Designing a minibinder for an IS110 family transposase

The target is an IS110 family transposase from Gammaproteobacteria.

Target sequence: MPSVIGIDIAKHTFDLAALQPNCKYRTKAKLANDKAGFAVLRDWLNKHSEPGAWVVMEATGIHHEALAEWLLEQGYRVCVLNPAQIAHYARSQLQRVKTDKVDAKLIAEYGERHQDELRPWQPEPRAVKR

Starting binder sequence: DARAAWARYLDELEREGRLSRADRPFLEYMLEMGIRRGAREFLASPAFRRQVAGAGIGPDSPEYREIVRLIRAAAQ

Modelled complex:
Amino acid sequence: MPSVIGIDIAKHTFDLAALQPNCKYRTKAKLANDKAGFAVLRDWLNKHSEPGAWVVMEATGIHHEALAEWLLEQGYRVCVLNPAQIAHYARSQLQRVKTDKVDAKLIAEYGERHQDELRPWQPEPRAVKR
Amino acid sequence: DARAAWARYLDELEREGRLSRADRPFLEYMLEMGIRRGAREFLASPAFRRQVAGAGIGPDSPEYREIVRLIRAAAQ
Repeated sequence: MPSVIGIDIAKHTFDLAALQPNCKYRTKAKLANDKAGFAVLRDWLNKHSEPGAWVVMEATGIHHEALAEWLLEQGYRVCVLNPAQIAHYARSQLQRVKTDKVDAKLIAEYGERHQDELRPWQPEPRAVKR
Repeated sequence: DARAAWARYLDELEREGRLSRADRPFLEYMLEMGIRRGAREFLASPAFRRQVAGAGIGPDSPEYREIVRLIRAAAQ
């Protein structure tokens, strides 16, 4: 069964959350936003995710691009949300969630609830950049 | 051309219920991965296996064989 992994990514680290079959989240925090942390994420995904699972994150300037591209090259399904989308969702959930802070759980929840509306992120075609 | 043949095949799979609308964009990207990496390397990779498995396309299926054929043709 497909699952959704939410990733809250910052300049130097990222956190992840995934909804388990028992409706509780499995989380992991403070993975390095570099090749070492990407390898940890890959091992985690191999253990805990389905082949068709979505990896969902929020655009954070350029800080998400290396991870997003790396995940695509590994064959994962990647969605990069507009910050306004996730912020609006967070505000709509204030009564239930008690905060409008965006974290990996909230991103994963958004992805689960809107799975049919997720759009794949793809890098620009590999064109001459010089 | 190869991209048109790919798109037509994906249209066929979707019409036949063998490819979900949600899965289709990932198969579209799969062709570009094959072209960029070269067919031999890509088709042998865990990434290829993960993507076809995620779309429910088994390795013994005619869909799998046609996908492999089309990627090889496009990556020439």

Every structure and every change in binding described here is predicted, not measured.

Step 1. In terms of predicted binding, is the binder mutation A22E an improvement or a regression over the starting design?

Result: A regression. A22, in the binder's second helix, only grazes target R77. Glutamate might seem a natural partner for that arginine, yet the variant cannot be placed reliably on the target. The contacts do not explain why, and alanine stays.

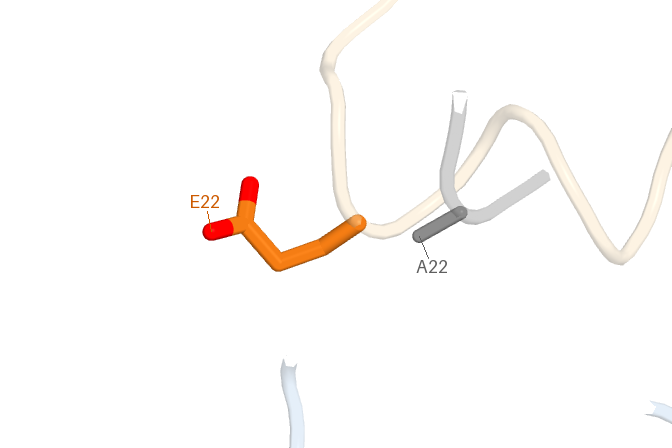
A22E has no target residue near enough to draw; close-ups show the old side chain in gray, the new in orange and any target residues in blue. Dashes in these pictures mark polar contacts in a single prediction; a bond that most other predictions lack is treated as absent in the text.

Step 2. Are F26Y and G54L together bad news for predicted binding?

Result: Yes, very bad news. Binder F26, in helix 2, rests against target W54, R77 and P120, while binder G54, in helix 4, makes a backbone hydrogen bond to R77. With both mutated, no dependable complex emerges. The added hydroxyl or the leucine's bulk could be responsible, and this step cannot separate them. Neither is kept.

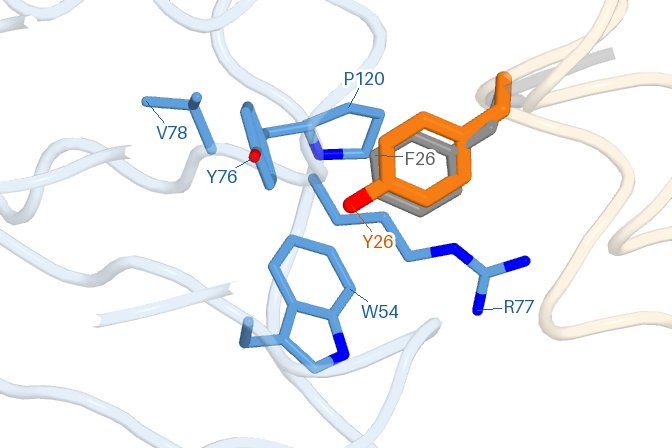
F26Y is shown with target W54, Y76, R77, V78 and P120.

Step 3. Is the variant with Y29R and R50W predicted to bind worse than the best design so far?

Result: Yes, far worse. Binder Y29, in helix 2, lies against target L72 and Q122. Binder R50, in helix 4, hydrogen-bonds to target N46 and the Q74 backbone while touching P51, G75 and Y76. The double mutant has no clear binding position and is dropped. Putting a charge beside a leucine and losing arginine's hydrogen bonds are both plausible causes.

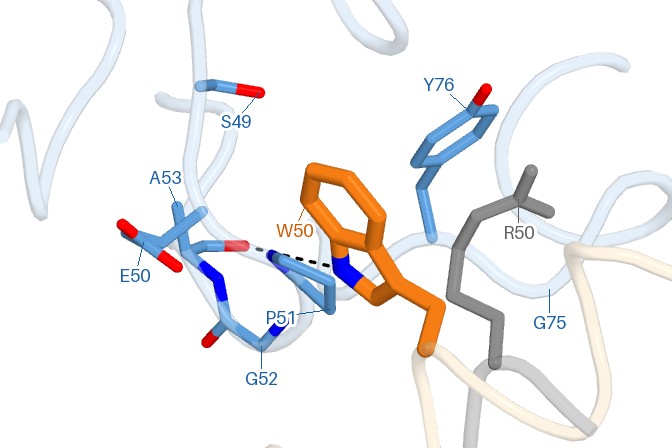
R50W is shown with target residues including P51, G52, G75 and Y76.

Step 4. Is binding predicted to be tighter or looser after D23N?

Result: Neither, really. Binder D23, in helix 2, forms a salt bridge with target R77, and asparagine replaces it with a hydrogen bond. A neutral polar group of similar size apparently serves about as well as the charge. With nothing gained, D23 stays.

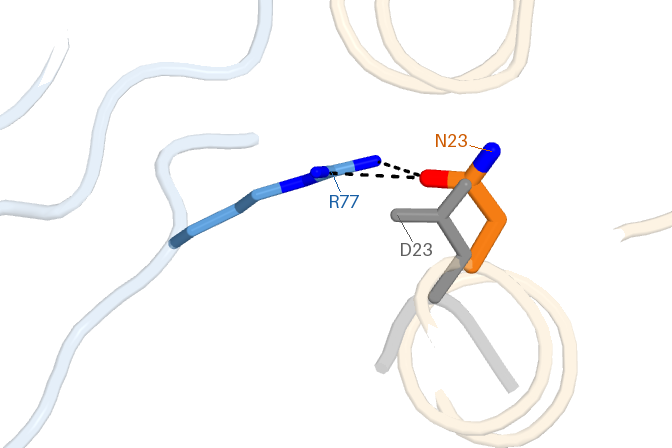
D23N is shown beside target R77.

Step 5. What is your verdict on F26V: tighter, looser or the same predicted binding?

Result: Much looser. The binder no longer settles convincingly on the target. Valine is hydrophobic but short and branched, so it probably cannot span target W54, R77 and P120 as the phenylalanine ring does.

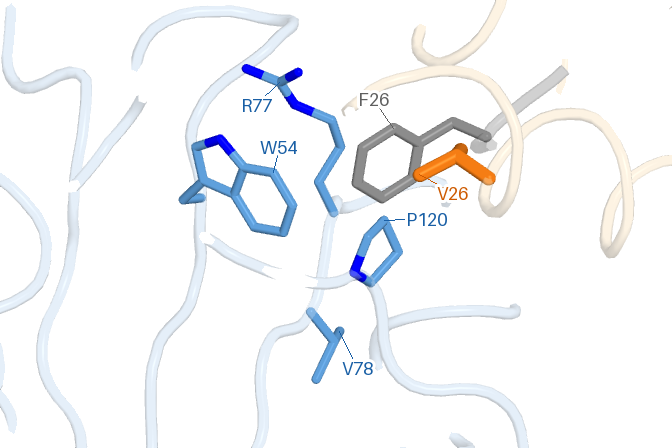
F26V is shown with target W54, R77, V78 and P120.

Step 6. For predicted binding, is F26M an improvement or a regression over the best design so far?

Result: A large regression. Methionine reaches farther than valine, but it too leaves the complex uncertain. A flexible chain may be a poor substitute for a flat ring against the target's tryptophan, arginine and proline, all common partners of aromatic groups.

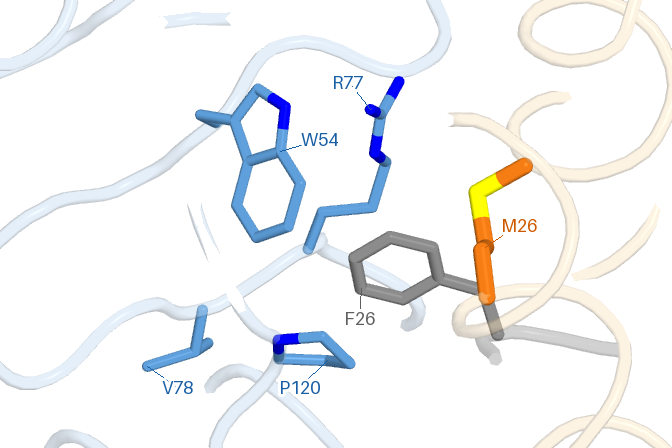
F26M appears among target W54, R77, V78 and P120.

Step 7. May I ask whether D23Y is bad news for predicted binding?

Result: Yes, very bad news. Where aspartate pairs with target R77, tyrosine yields no trustworthy arrangement. Since neutral asparagine is tolerated here, the ring's bulk is a likelier cause than the missing charge.

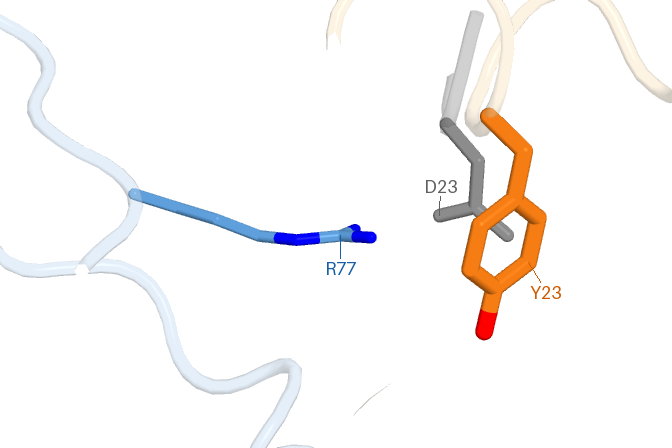
D23Y, laid onto the earlier design's pose, is shown with target R77.

Step 8. Is the F26L variant expected to bind worse than the best design so far?

Result: Yes, far worse. Leucine is often a mild replacement for phenylalanine, yet the fit against target W54, R77 and P120 gives way to an ill-defined complex. A sizeable hydrophobic side chain does not seem to be enough.

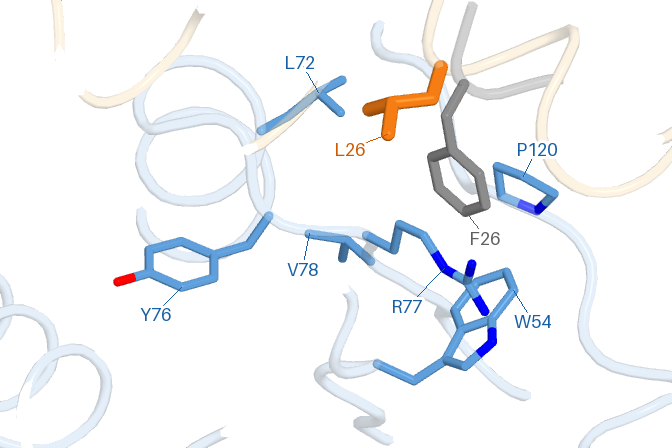
F26L is shown with target W54, L72, Y76, R77, V78 and P120.

Step 9. Tighter or looser predicted binding after F26E?

Result: Much looser. Glutamate could in principle pair with target R77, but no reliable binding mode appears. It removes the ring and brings a charge toward target W54 and P120, where shedding water is probably costly.

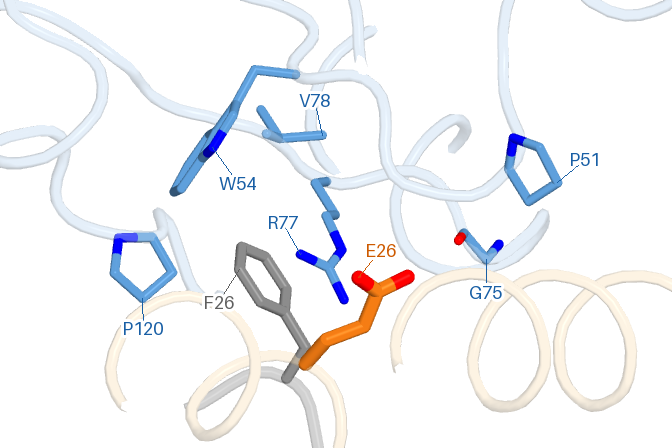
F26E, overlaid on the earlier design's pose, is shown with target residues including W54, R77 and P120.

Step 10. What is your verdict on D11E with F26Y: tighter, looser or the same predicted binding?

Result: Looser. Binder D11, in helix 1, has no lasting contact with the target, whereas F26 sits against target W54, R77 and P120. The variant's placement is uncertain. Location makes F26Y the likelier culprit, though the pair alone cannot show that, and both are discarded.

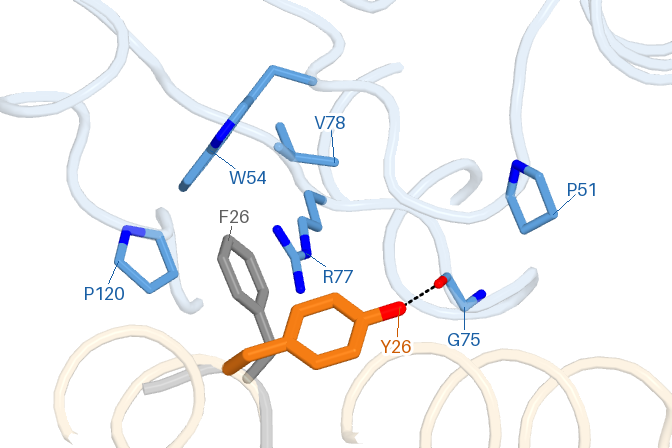
F26Y is shown with target P51, W54, G75, R77, V78 and P120.

Step 11. In terms of predicted binding, is F26Y alone an improvement or a regression?

Result: A large regression. The ring survives, yet one added hydroxyl leaves the binder without a clear seat. The site by target W54, R77 and P120 may lack room or a partner for that group. Why the loss is smaller alongside D11E is not evident from the contacts. The starting design remains the best design so far.

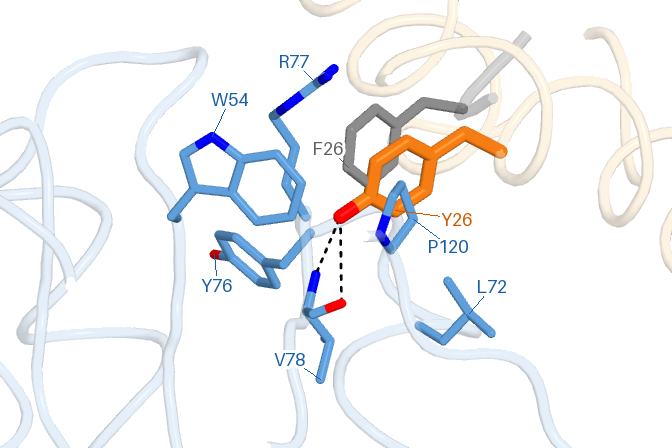
F26Y appears among target W54, L72, Y76, R77, V78 and P120.

Step 12. Are M33L and Q51F together bad news for predicted binding?

Result: No, they are good news. Binder L33, in helix 2, leans on target E73 as methionine did, and binder F51, in helix 4, takes over glutamine's contact with target G75. Elsewhere, binder F26 now reaches target L72, while binder Y29 loses touch with target Q122.

Glycine leaves the target's backbone exposed, and a flat ring may cover it well. Leucine, meanwhile, suits a helix and has less flexibility to lose than methionine. Neither mutation can be credited separately, and both are carried forward.

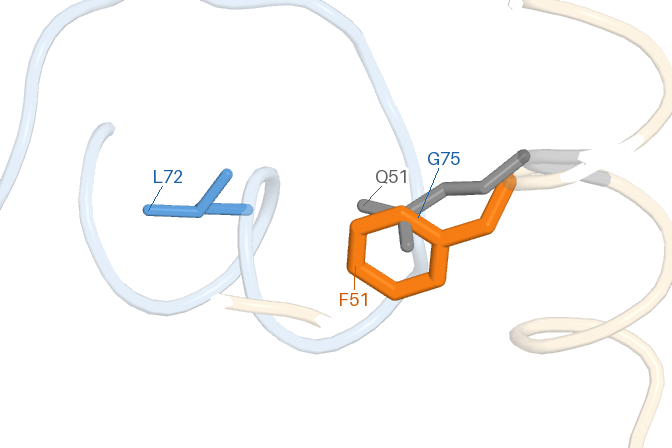
Q51F is shown with target L72 and G75.

Step 13. Is the R50Q variant predicted to bind worse than the best design so far?

Result: Yes, far worse. In that design, binder R50 hydrogen-bonds to target N46, Y76 and the Q74 backbone, and lies along G75 and Y76. With glutamine, the complex is poorly defined. Glutamine can donate hydrogen bonds, but probably lacks the reach or charge this site calls for.

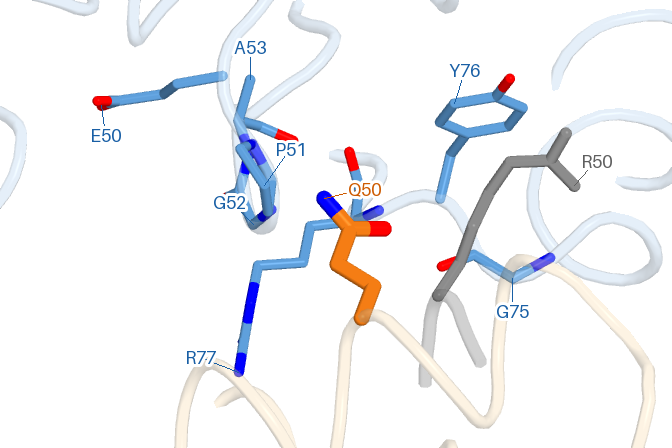
R50Q, laid onto the earlier design's pose, is shown with target residues including P51, G75, Y76 and R77.

Step 14. Is binding expected to be tighter or looser after R50L?

Result: Much looser. No convincing placement is found. Leucine might imitate the hydrocarbon stem of arginine against target G75 and Y76, but its side chain makes no hydrogen bonds, which suggests that the polar tip matters.

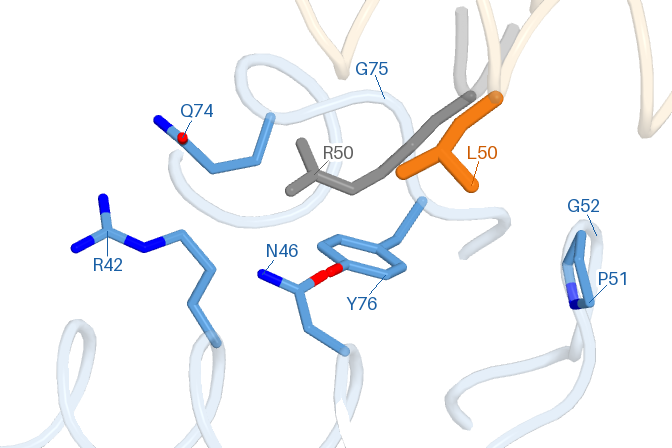
R50L is shown with target residues including N46, Q74, G75 and Y76.

Step 15. Give a verdict on R50Y: tighter, looser or the same predicted binding?

Result: Much looser. Tyrosine offers both a broad surface and a hydroxyl, yet the binder's position is again unresolved. Arginine's combination of length, charge and hydrogen-bond donors seems hard to replace beside target Q74 and Y76, so R50 stays.

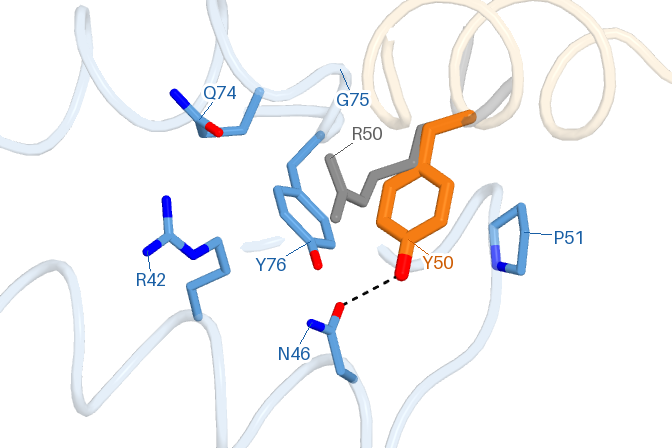
R50Y appears with target R42, N46, P51, Q74, G75 and Y76.

Step 16. For predicted binding, is L33F with R37E an improvement or a regression over the best design so far?

Result: A large regression. Both positions lie in binder helix 2 near target E73, which L33 presses against and R37 only brushes. The variant gives no dependable complex and is dropped. Glutamate may repel E73, or phenylalanine may crowd it, and the two effects cannot be told apart.

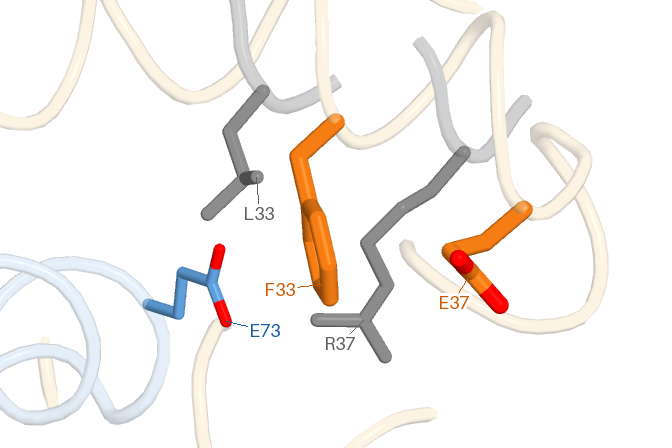
L33F and R37E are shown with target E73.

Step 17. Would you say W6Y is bad news for predicted binding?

Result: No, it is good news. Position 6 is in binder helix 1, and neither tryptophan nor tyrosine makes sustained contact with the target. The contacts therefore do not explain the gain, although the smaller ring might suit the binder's own fold. W6Y joins M33L and Q51F.

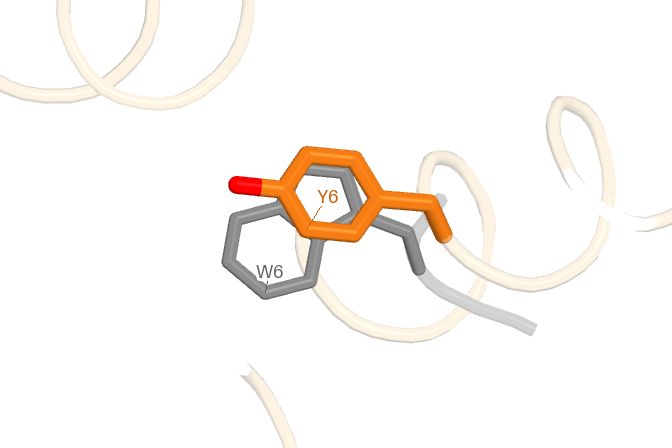
W6Y is shown with no target residue close enough to draw.

Step 18. Is the L43F variant predicted to bind worse than the best design so far?

Result: No, it is better. Neither residue at this position in binder helix 3 steadily touches the target, but the interface shifts. Binder A22 now meets target W54, binder R37 forms a salt bridge with target E73, and binder F51 gains a backbone hydrogen bond to target R77. In exchange, R50 loses its hydrogen bond to target N46 and its contact with G75, and F51 gives up a contact with target L72.

The larger side chain may adjust how the binder's helices sit together, and so how they meet the target. L43F is kept.

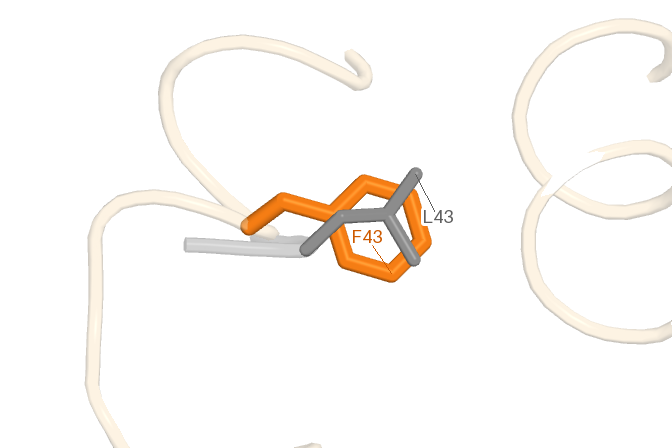
L43F is shown with no target residue within drawing range.

Step 19. Tighter or looser predicted binding after P25S?

Result: Much looser. Binder P25, in helix 2, nestles against target P120 and Q122. Serine still touches P120 and hydrogen-bonds to Q122 through both backbone and side chain, while binder A22 and Y29 gain contacts with P120 and Q122 respectively.

Farther away, however, target E73 loses its contact with binder Y29 and its salt bridge with binder R36, and binder R50 loses its hydrogen bond to target Y76. Proline's rigidity may hold helix 2 in a position that serves the whole interface, a role the new hydrogen bonds apparently cannot fill. P25 stays.

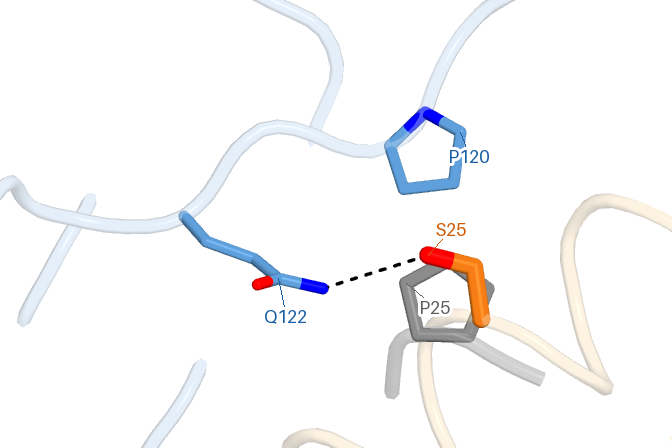
P25S is shown with target P120 and Q122.

The best design overall comes from step 18. It carries W6Y, M33L, L43F and Q51F, and is predicted to bind far better than the starting design, with a confidently modelled interface.

Final binder sequence: DARAAYARYLDELEREGRLSRADRPFLEYMLELGIRRGAREFFASPAFRRFVAGAGIGPDSPEYREIVRLIRAAAQ

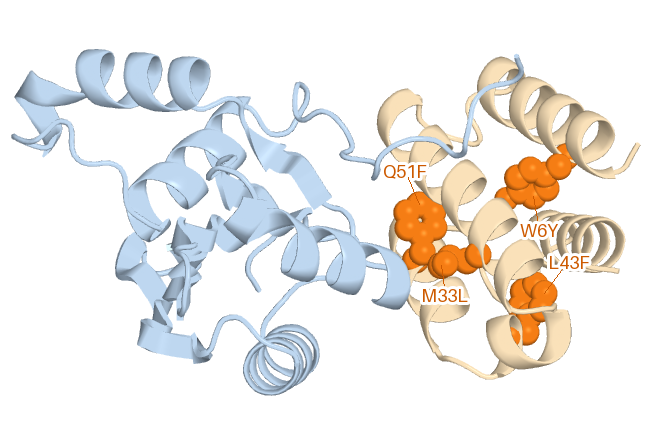
The whole final complex is shown with the target in pale blue, the binder in pale orange and the side chains that differ from the start as orange spheres.

Against this target, the predictions favor an interface built on binder helices 2 and 4. Position 26 calls for phenylalanine, whose plain ring fits among target W54, L72, R77, V78 and P120. Position 50 calls for arginine, hydrogen-bonding to target Y76 and the Q74 backbone. Proline is preferred to serine at 25, against target P120 and Q122, and position 23 suits a small polar partner for target R77, either aspartate or asparagine.

Around these, the favored design surrounds target E73 with binder Y29, L33 and the positively charged R36 and R37. It sets small alanines at 22 and 47 against target W54 and Q74, and lays F51 over target G75 and R77, though L33 and F51 are supported only as a pair. Away from the interface, the predictions favor tyrosine at 6 and phenylalanine at 43.

They argue against aliphatic, acidic or hydroxyl-bearing replacements for F26, against glutamine, leucine or tyrosine at 50, and against a bulky ring at 23 or glutamate at 22. They also caution against gaining local hydrogen bonds at the expense of contacts across the rest of the interface.